# Reading a Binder Interface: Self-Protective Colicin-Like Immunity Protein

The target is the self-protective colicin-like immunity protein from Saccharopolyspora; the sequence shown may be one domain of it.

Target sequence: MNNVIDSLPPELQGVFIAVLREYDSGLLKSLRTSSEPSQDEREAVEEILSDAFSEHRDADGEPTDRGRLIDDALGKFLLRWPVEG

Starting binder: SEIEEAFEEFSEELQEIVEEYMEEPKKDPKYKIVWWGIRFYLFTKNGEPKVLVLFRVTTEDPSKMGFTELDAEKLDIEEGEEIIKEIIKELLQ

Co-folded model of the target and the binder:
């Protein structure tokens, strides 16, 4: 069974997992055992990765390398699994 | 606090402005918008309160994001509107 994490490009899966593990490990577990995220889970992913992105910027406010990966992972997630509304 | 209250008021007003501004582009098949969102973060940089405004639009590959940092002590809704609309225009071109 392909879980929600498998839908992401492989190079983005690591950072996606790491961020969710830090912010909401229960959500990570749910996404690893489901083939489709619920609407609430999609909203939570968007919020969590946006929050994480906000904390991964350099002194000039530009994203770090990790911030760029977080941004890209969120973008790819939302393209496949859009938030309704 | 006065800073937090000003931040919340600014964020609510700017979100309403962006929601109105995005009504037409969201419906236009030219842009192929799947989703868009805006978020606001109050933070401290070198002892100064700042606001990060983060806008994301998900279209066909790749998803696009723009952001700006504002001085939280000098929030101005007209300035914020001008800045965010320019960011959105650049992202949608």
């Amino acid at each position: 069974m392909n879980n929600v994490i498998d839908s992401l490009p492989p190079e983005l899966q690591g950072v996606f997992i790491a961020v969710l593990r830090e912010y909401d490990s229960g959500l990570l577990k749910s996404l690893r055992t489901s083939s489709e995220p619920s609407q609430d889970e999609r909203e939570a992913v968007e919020e969590i990765l946006s929050d994480a992105f906000s904390e991964h910027r350099d002194a000039d406010g530009e994203p770090t390398d990790r911030g760029r990966l977080i941004d890209d992972a969120l973008g790819k997630f939302l393209l496949r699994w859009p938030v309704e509304g | 606090s006065e800073i937090e209250e000003a931040f919340e008021e600014f964020s609510e007003e700017l979100q309403e402005i962006v929601e109105e501004y995005m009504e037409e582009p969201k419906k236009d098949p030219k842009y192929k918008i799947v989703w868009w969102g805006i978020r606001f973060y109050l933070f401290t940089k070198n002892g100064e309160p700042k606001v990060l405004v983060l806008f994301r639009v998900t279209t066909e590959d790749p998803s696009k994001m723009g952001f700006t940092e504002l001085d939280a002590e000098k929030l101005d809704i007209e300035e914020g509107e001008e800045i965010i609309k320019e960011i959105i225009k650049e992202l949608l071109q």

The structures and outcomes here are all computed; nobody has measured how tightly any of these designs binds.

## 1. E73L

What happens when binder residue E73, in a loop, changes from a charged glutamate to a greasy leucine?

Prediction: E73L is expected to be a stronger binder than the starting design, and it becomes the running best. Neither side chain makes a lasting contact with the target, so the interface does not explain the gain. The edit removes a negative charge, and any benefit is probably indirect.

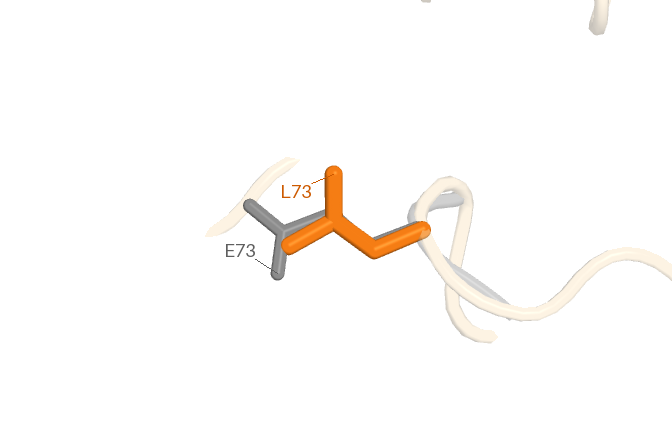
Close-up of E73L, with the old side chain gray and the new one orange; no target residue (blue) is close enough to be drawn. Dashes in these pictures mark polar contacts in a single prediction; the text follows the consensus of the predictions, so the two can differ.

## 2. Y41K with R56N

Y41 sits on the binder's first strand and R56 on its second. What if they become lysine and asparagine together?

Prediction: this variant is predicted to bind far more weakly, so the running best stays as it is. Y41 hydrogen-bonds to target D51 and to the backbone of S50 and D51, and its ring rests against D51 and S54. R56 forms a salt bridge with target D71 and lies along L74. Neither new side chain is placed reliably, so its contacts cannot be read. Asparagine is uncharged and cannot replace the salt bridge, which may be part of the loss, but the two edits are not separated here.

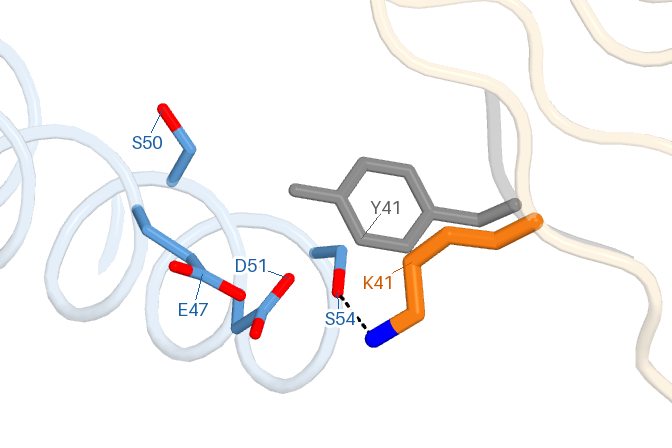
Close-up of Y41K, with target residues E47, S50, D51 and S54.

## 3. Y41R with E69L

Would arginine serve at Y41, on strand 1, if E69, on strand 3, becomes leucine at the same time?

Prediction: computed binding goes down by a large margin, and the edits are dropped. The running best has Y41's hydrogen bonds around D51 and a salt bridge from E69 to target R57. Leucine has no charge to offer R57, so that salt bridge must go. The model is unsure where either new side chain sits, and the pair leaves open how much each edit costs.

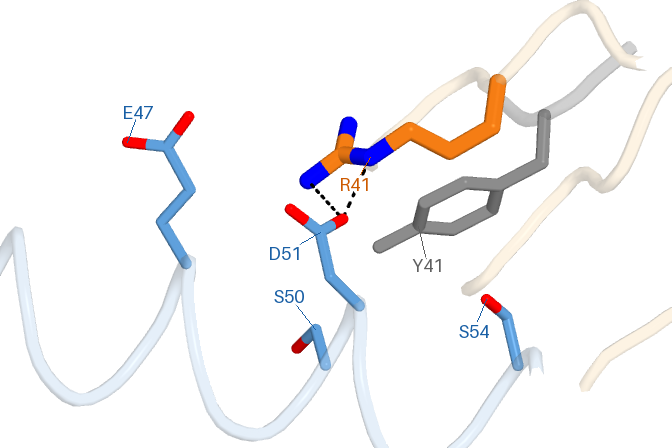
Close-up of Y41R, with target residues E47, S50, D51 and S54.

## 4. V34I with R39H

Both positions are on strand 1. Can V34 take a slightly larger isoleucine while R39 becomes histidine?

Prediction: the pair is strongly disfavored by the calculation, and the running best is unchanged. Isoleucine keeps V34's contact with target P82. R39 loses its salt bridge with target E46; H39 hydrogen-bonds to E46 and S50 instead, still touching E47, while K45 newly reaches D60. More neighbors do not mean a better prediction. Histidine usually carries less positive charge than arginine, a plausible weakness beside the acidic E46 and E47, though V34I may also contribute.

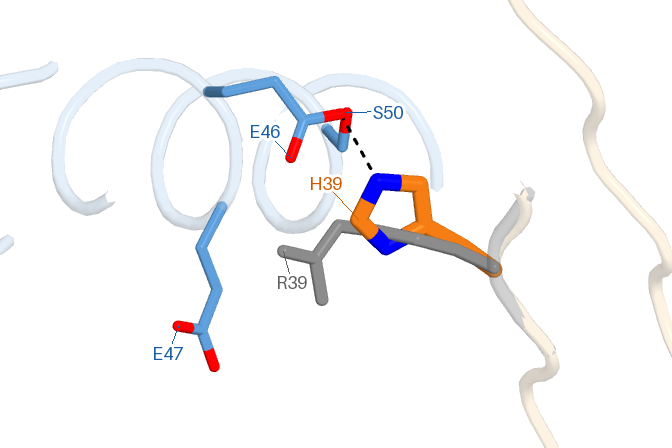
Close-up of R39H, with target residues E46, E47 and S50.

## 5. K26E with T59L

K26 is in the first helix and T59 on strand 2. What if the first reverses its charge and the second turns greasy?

Prediction: this variant is expected to be a far weaker binder, and neither edit is kept. K26 forms a salt bridge with target E84, and glutamate there makes no lasting contact. Two negative charges would repel, a likely cost. At position 59, threonine and leucine alike only graze target L79. Elsewhere, the binder's F67 loses its contact with F53. The pair does not show which edit matters more.

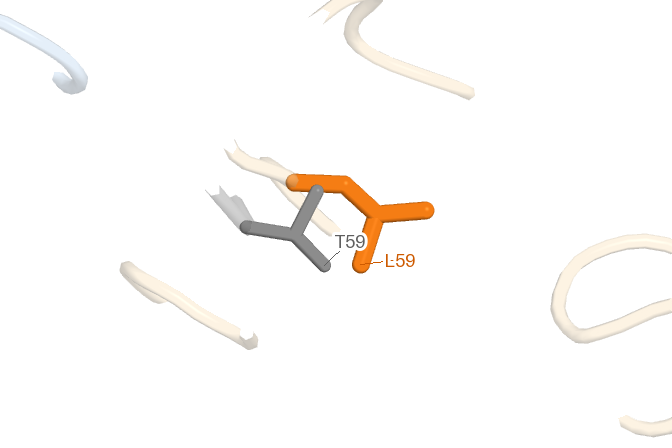
Close-up of T59L; no target residue is close enough to be drawn.

## 6. Y41D

Here Y41 changes alone. Can a small, negatively charged aspartate take over on strand 1?

Prediction: Y41D is predicted to bind far more weakly, and Y41 stays. With nothing else altered, the loss belongs to this edit. Tyrosine's hydrogen bonds to D51 and to the backbone of S50 and D51 are no longer seen, nor is its packing against D51 and S54, and the aspartate has no dependable position. An acid facing the target's own D51 invites repulsion, a reasonable inference for the drop.

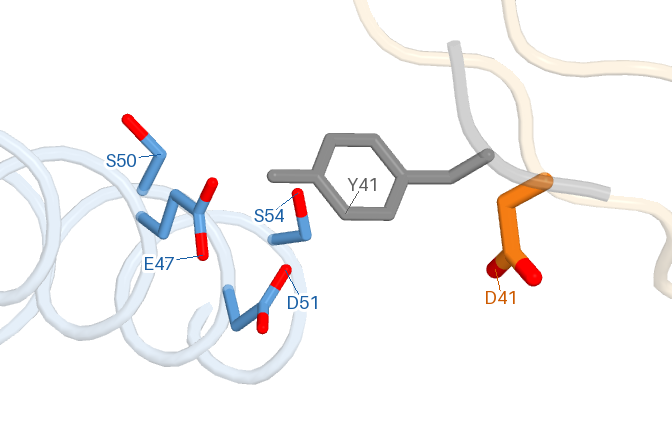
Close-up of Y41D, with target residues E47, S50, D51 and S54.

## 7. V53I with I84M

V53 is on strand 2 and I84 in the second helix. What do two swaps between greasy side chains do?

Prediction: computed binding goes up, and both edits join E73L in the running best. Neither position has a lasting target contact before or after. The one change seen at the interface is that neighboring L54 now also rests on target S50. That is too little to explain the gain, and the credit cannot be divided between the edits.

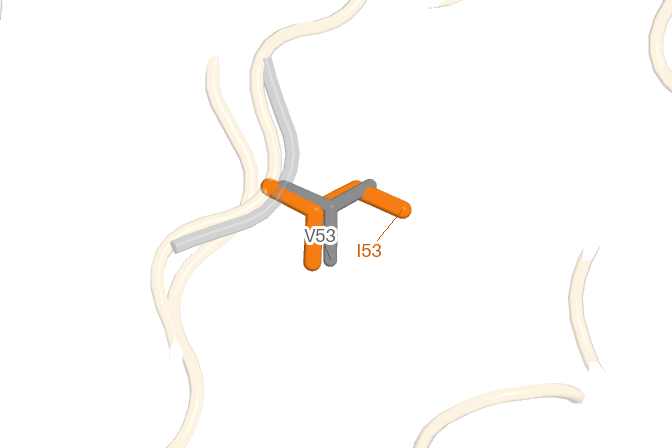
Close-up of V53I; no target residue is close enough to be drawn.

## 8. Y41L with F67I

Now two aromatic residues, on strands 1 and 3, become aliphatic. Is greasiness alone enough?

Prediction: the calculation disfavors this variant heavily, and the running best holds. L41 only brushes S50, D51 and S54, and the hydrogen bonds to D51 and its backbone are gone. I67 still touches F53 and P63. V34 gains L79 and R56 gains a hydrogen bond to the backbone of D71, while S63 loses G75. Leucine cannot hydrogen-bond through its side chain, which probably hurts at 41, but F67I may share the blame.

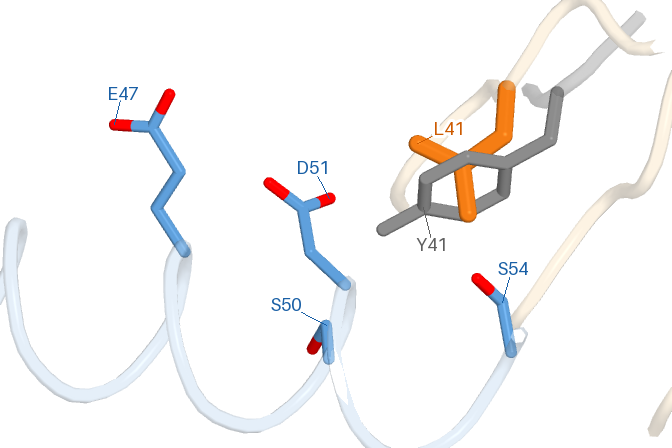
Close-up of Y41L, with target residues E47, S50, D51 and S54.

## 9. D61K

D61 lies in a loop of the binder. Does it matter if this negative charge becomes positive?

Prediction: D61K alone is expected to be a much weaker binder, so D61 remains. Both side chains make only slight contact with target L79. The contacts therefore do not explain so large a drop; the one clear difference is the reversed charge.

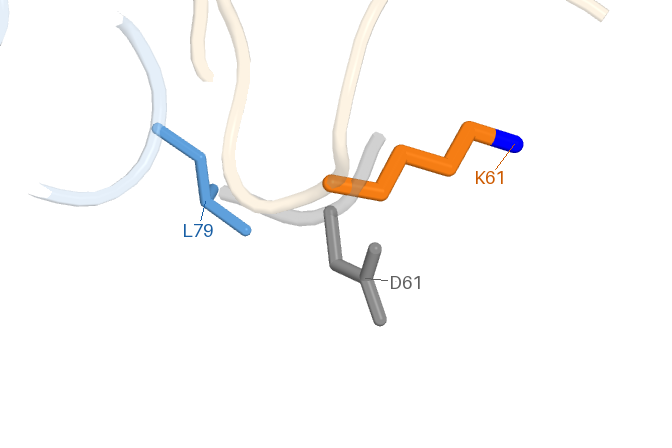
Close-up of D61K, with target residue L79.

## 10. R56M

R56, on strand 2, is now tested by itself. Can methionine, long but uncharged, stand in for it?

Prediction: R56M is predicted to bind far more weakly and is not carried forward. Methionine keeps the contact with target L74 but loses the salt bridge with target D71, and L54 also loses S50. Since the greasy contact survives, the missing positive charge is the likeliest reason for the fall.

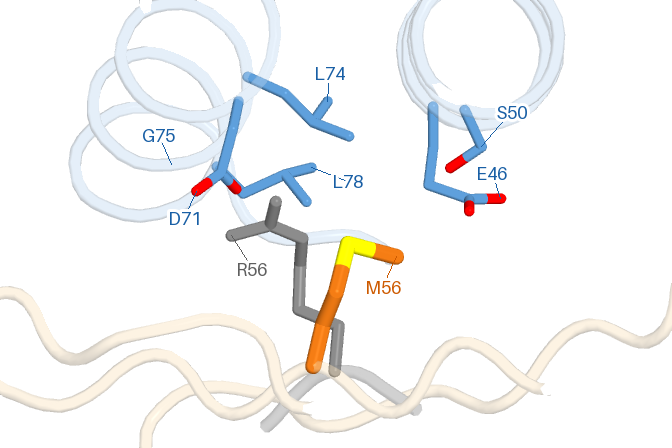
Close-up of R56M, with target residues E46, S50, D71, L74, G75 and L78.

## 11. K64R

K64 is on strand 3. What if one positively charged side chain replaces another?

Prediction: computed binding stays about the same, and the running best keeps K64. Neither lysine nor arginine holds a lasting contact with the target, and the charge is unchanged, so a neutral result is unsurprising.

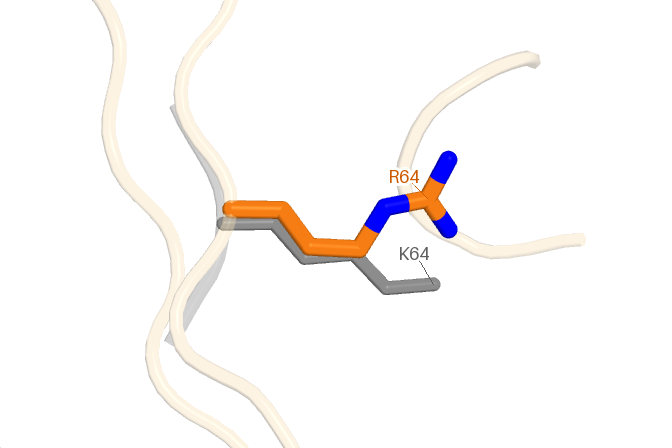
Close-up of K64R; no target residue is close enough to be drawn.

## 12. T59L

T59L returns, this time without K26E. How does leucine fare on strand 2 alone?

Prediction: T59L by itself is strongly disfavored by the calculation, and T59 stays. This shows that the edit is harmful without any change at K26. Yet threonine and leucine touch target L79 equally lightly, so the contacts give no reason. Leucine does trade away threonine's polarity, but whether that is the cause remains open.

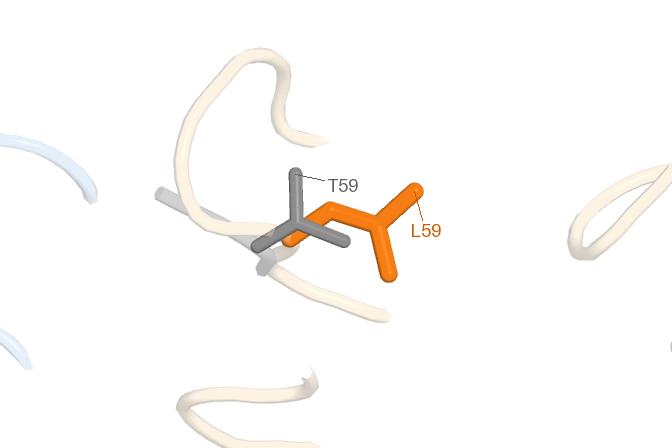
Close-up of T59L; no target residue is close enough to be drawn.

## 13. F43Y with E69W

F43 is on strand 1 and E69 on strand 3. Could a hydroxyl at one and a large aromatic at the other help?

Prediction: this variant is expected to bind far more weakly, and both edits are discarded. F43 makes only light contact with target R57, whereas E69 has a salt bridge with it. Tryptophan carries no negative charge to pair with R57, a likely part of the loss. Neither new side chain is confidently positioned, and F43Y is never tried alone.

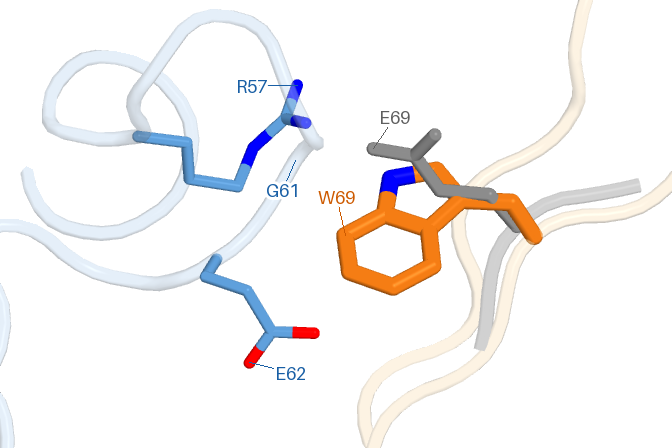
Close-up of E69W, with target residues R57, G61 and E62.

## 14. L54T with E69F

L54 is on strand 2. What if it becomes threonine while E69 becomes phenylalanine?

Prediction: computed binding goes down sharply, leaving the running best in place. L54 rests on target S50 and F53, and the shorter, more polar threonine is a poorer match for F53's greasy ring. Phenylalanine, meanwhile, cannot keep E69's salt bridge with R57. Either loss could matter; the new positions are uncertain and the pair does not separate them.

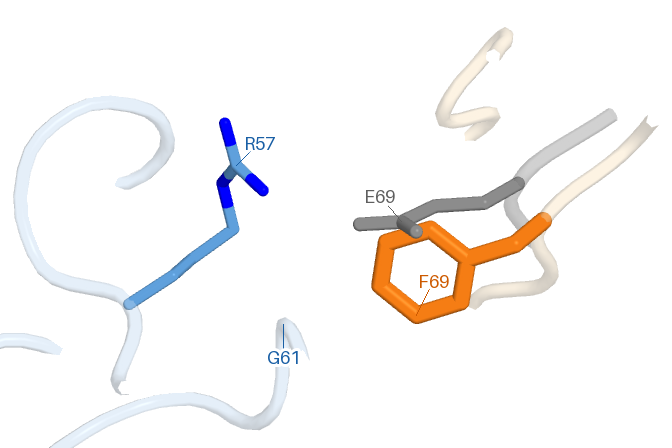
Close-up of E69F, with target residues R57 and G61.

## 15. I3V with P62A

I3 is in the first helix and P62 at strand 3. What follows from trimming both?

Prediction: the variant is predicted to bind more tightly, and both edits enter the running best. V3, like I3, has no lasting target contact. A62 gains a faint touch on target L79, where P62 had nothing steady. That is slim evidence for a reason, and the gain belongs to the pair.

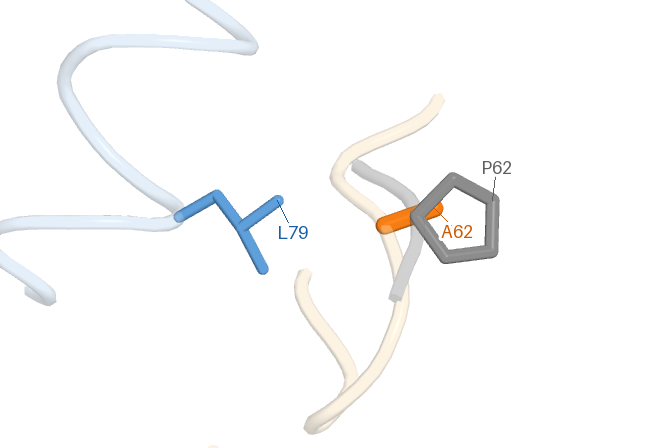
Close-up of P62A, with target residue L79.

## 16. T58L with M65R

T58 is on strand 2 and M65 on strand 3. What if one becomes greasier and the other gains a positive charge?

Prediction: this pair is expected to be a weaker binder, and the running best is kept. On paper the interface grows: L58 lies against L78, L79 and P82, where T58 only grazes L78, and R65 keeps F53 and D71 while adding a salt bridge with D71. The contacts do not explain the drop. R56 already pairs with D71, so a second arginine there may add little.

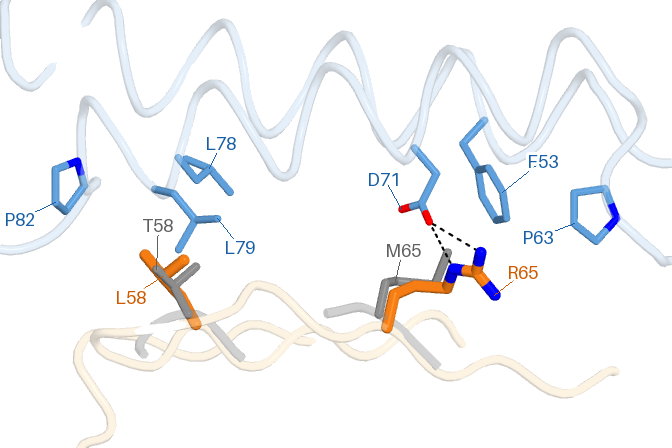
Close-up of T58L and M65R, with target residues F53, P63, D71, L78, L79 and P82.

## The overall best

The best design carries E73L, V53I, I84M, I3V and P62A, and is predicted to bind far more tightly than the starting design.

Final binder: SEVEEAFEEFSEELQEIVEEYMEEPKKDPKYKIVWWGIRFYLFTKNGEPKVLILFRVTTEDASKMGFTELDALKLDIEEGEEIMKEIIKELLQ

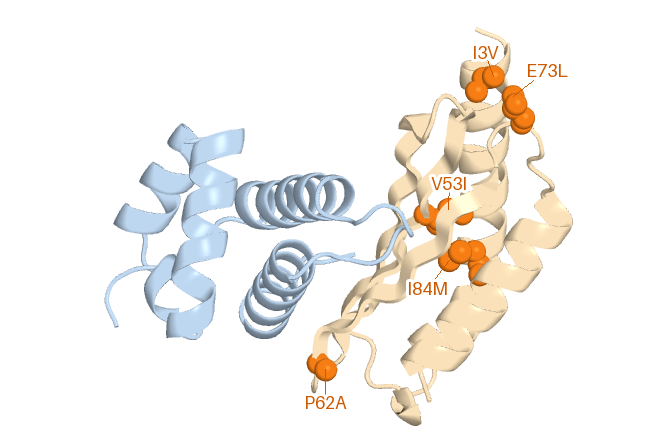
The whole final complex, with the target pale blue, the binder pale orange, and the side chains that differ from the start as orange spheres.

## What this target wants from a binder

The predictions favor matching the target's charges. R56 should stay positive opposite D71: methionine alone fails there. R39 opposite E46 and E69 opposite R57 look similar, but their replacements were only tried alongside other edits.

At position 41, keep tyrosine, which combines a ring with a hydrogen-bonding hydroxyl near D51 and S54. Aspartate fails alone; lysine, arginine and leucine fail in pairs.

Greasy side chains suit the patches around F53 and P82, where L54, M65, F67 and V34 sit. The evidence is indirect, since each was changed only in a pair. W35, K45, L52 and S63 also touch the target but were never tested.

Avoid leucine at T59 and lysine at D61, even though their contacts do not show why. Do not count on added contacts either, as T58L with M65R shows. All the predicted gains come from positions with little or no target contact, which makes such sites worth exploring while the interface is left intact.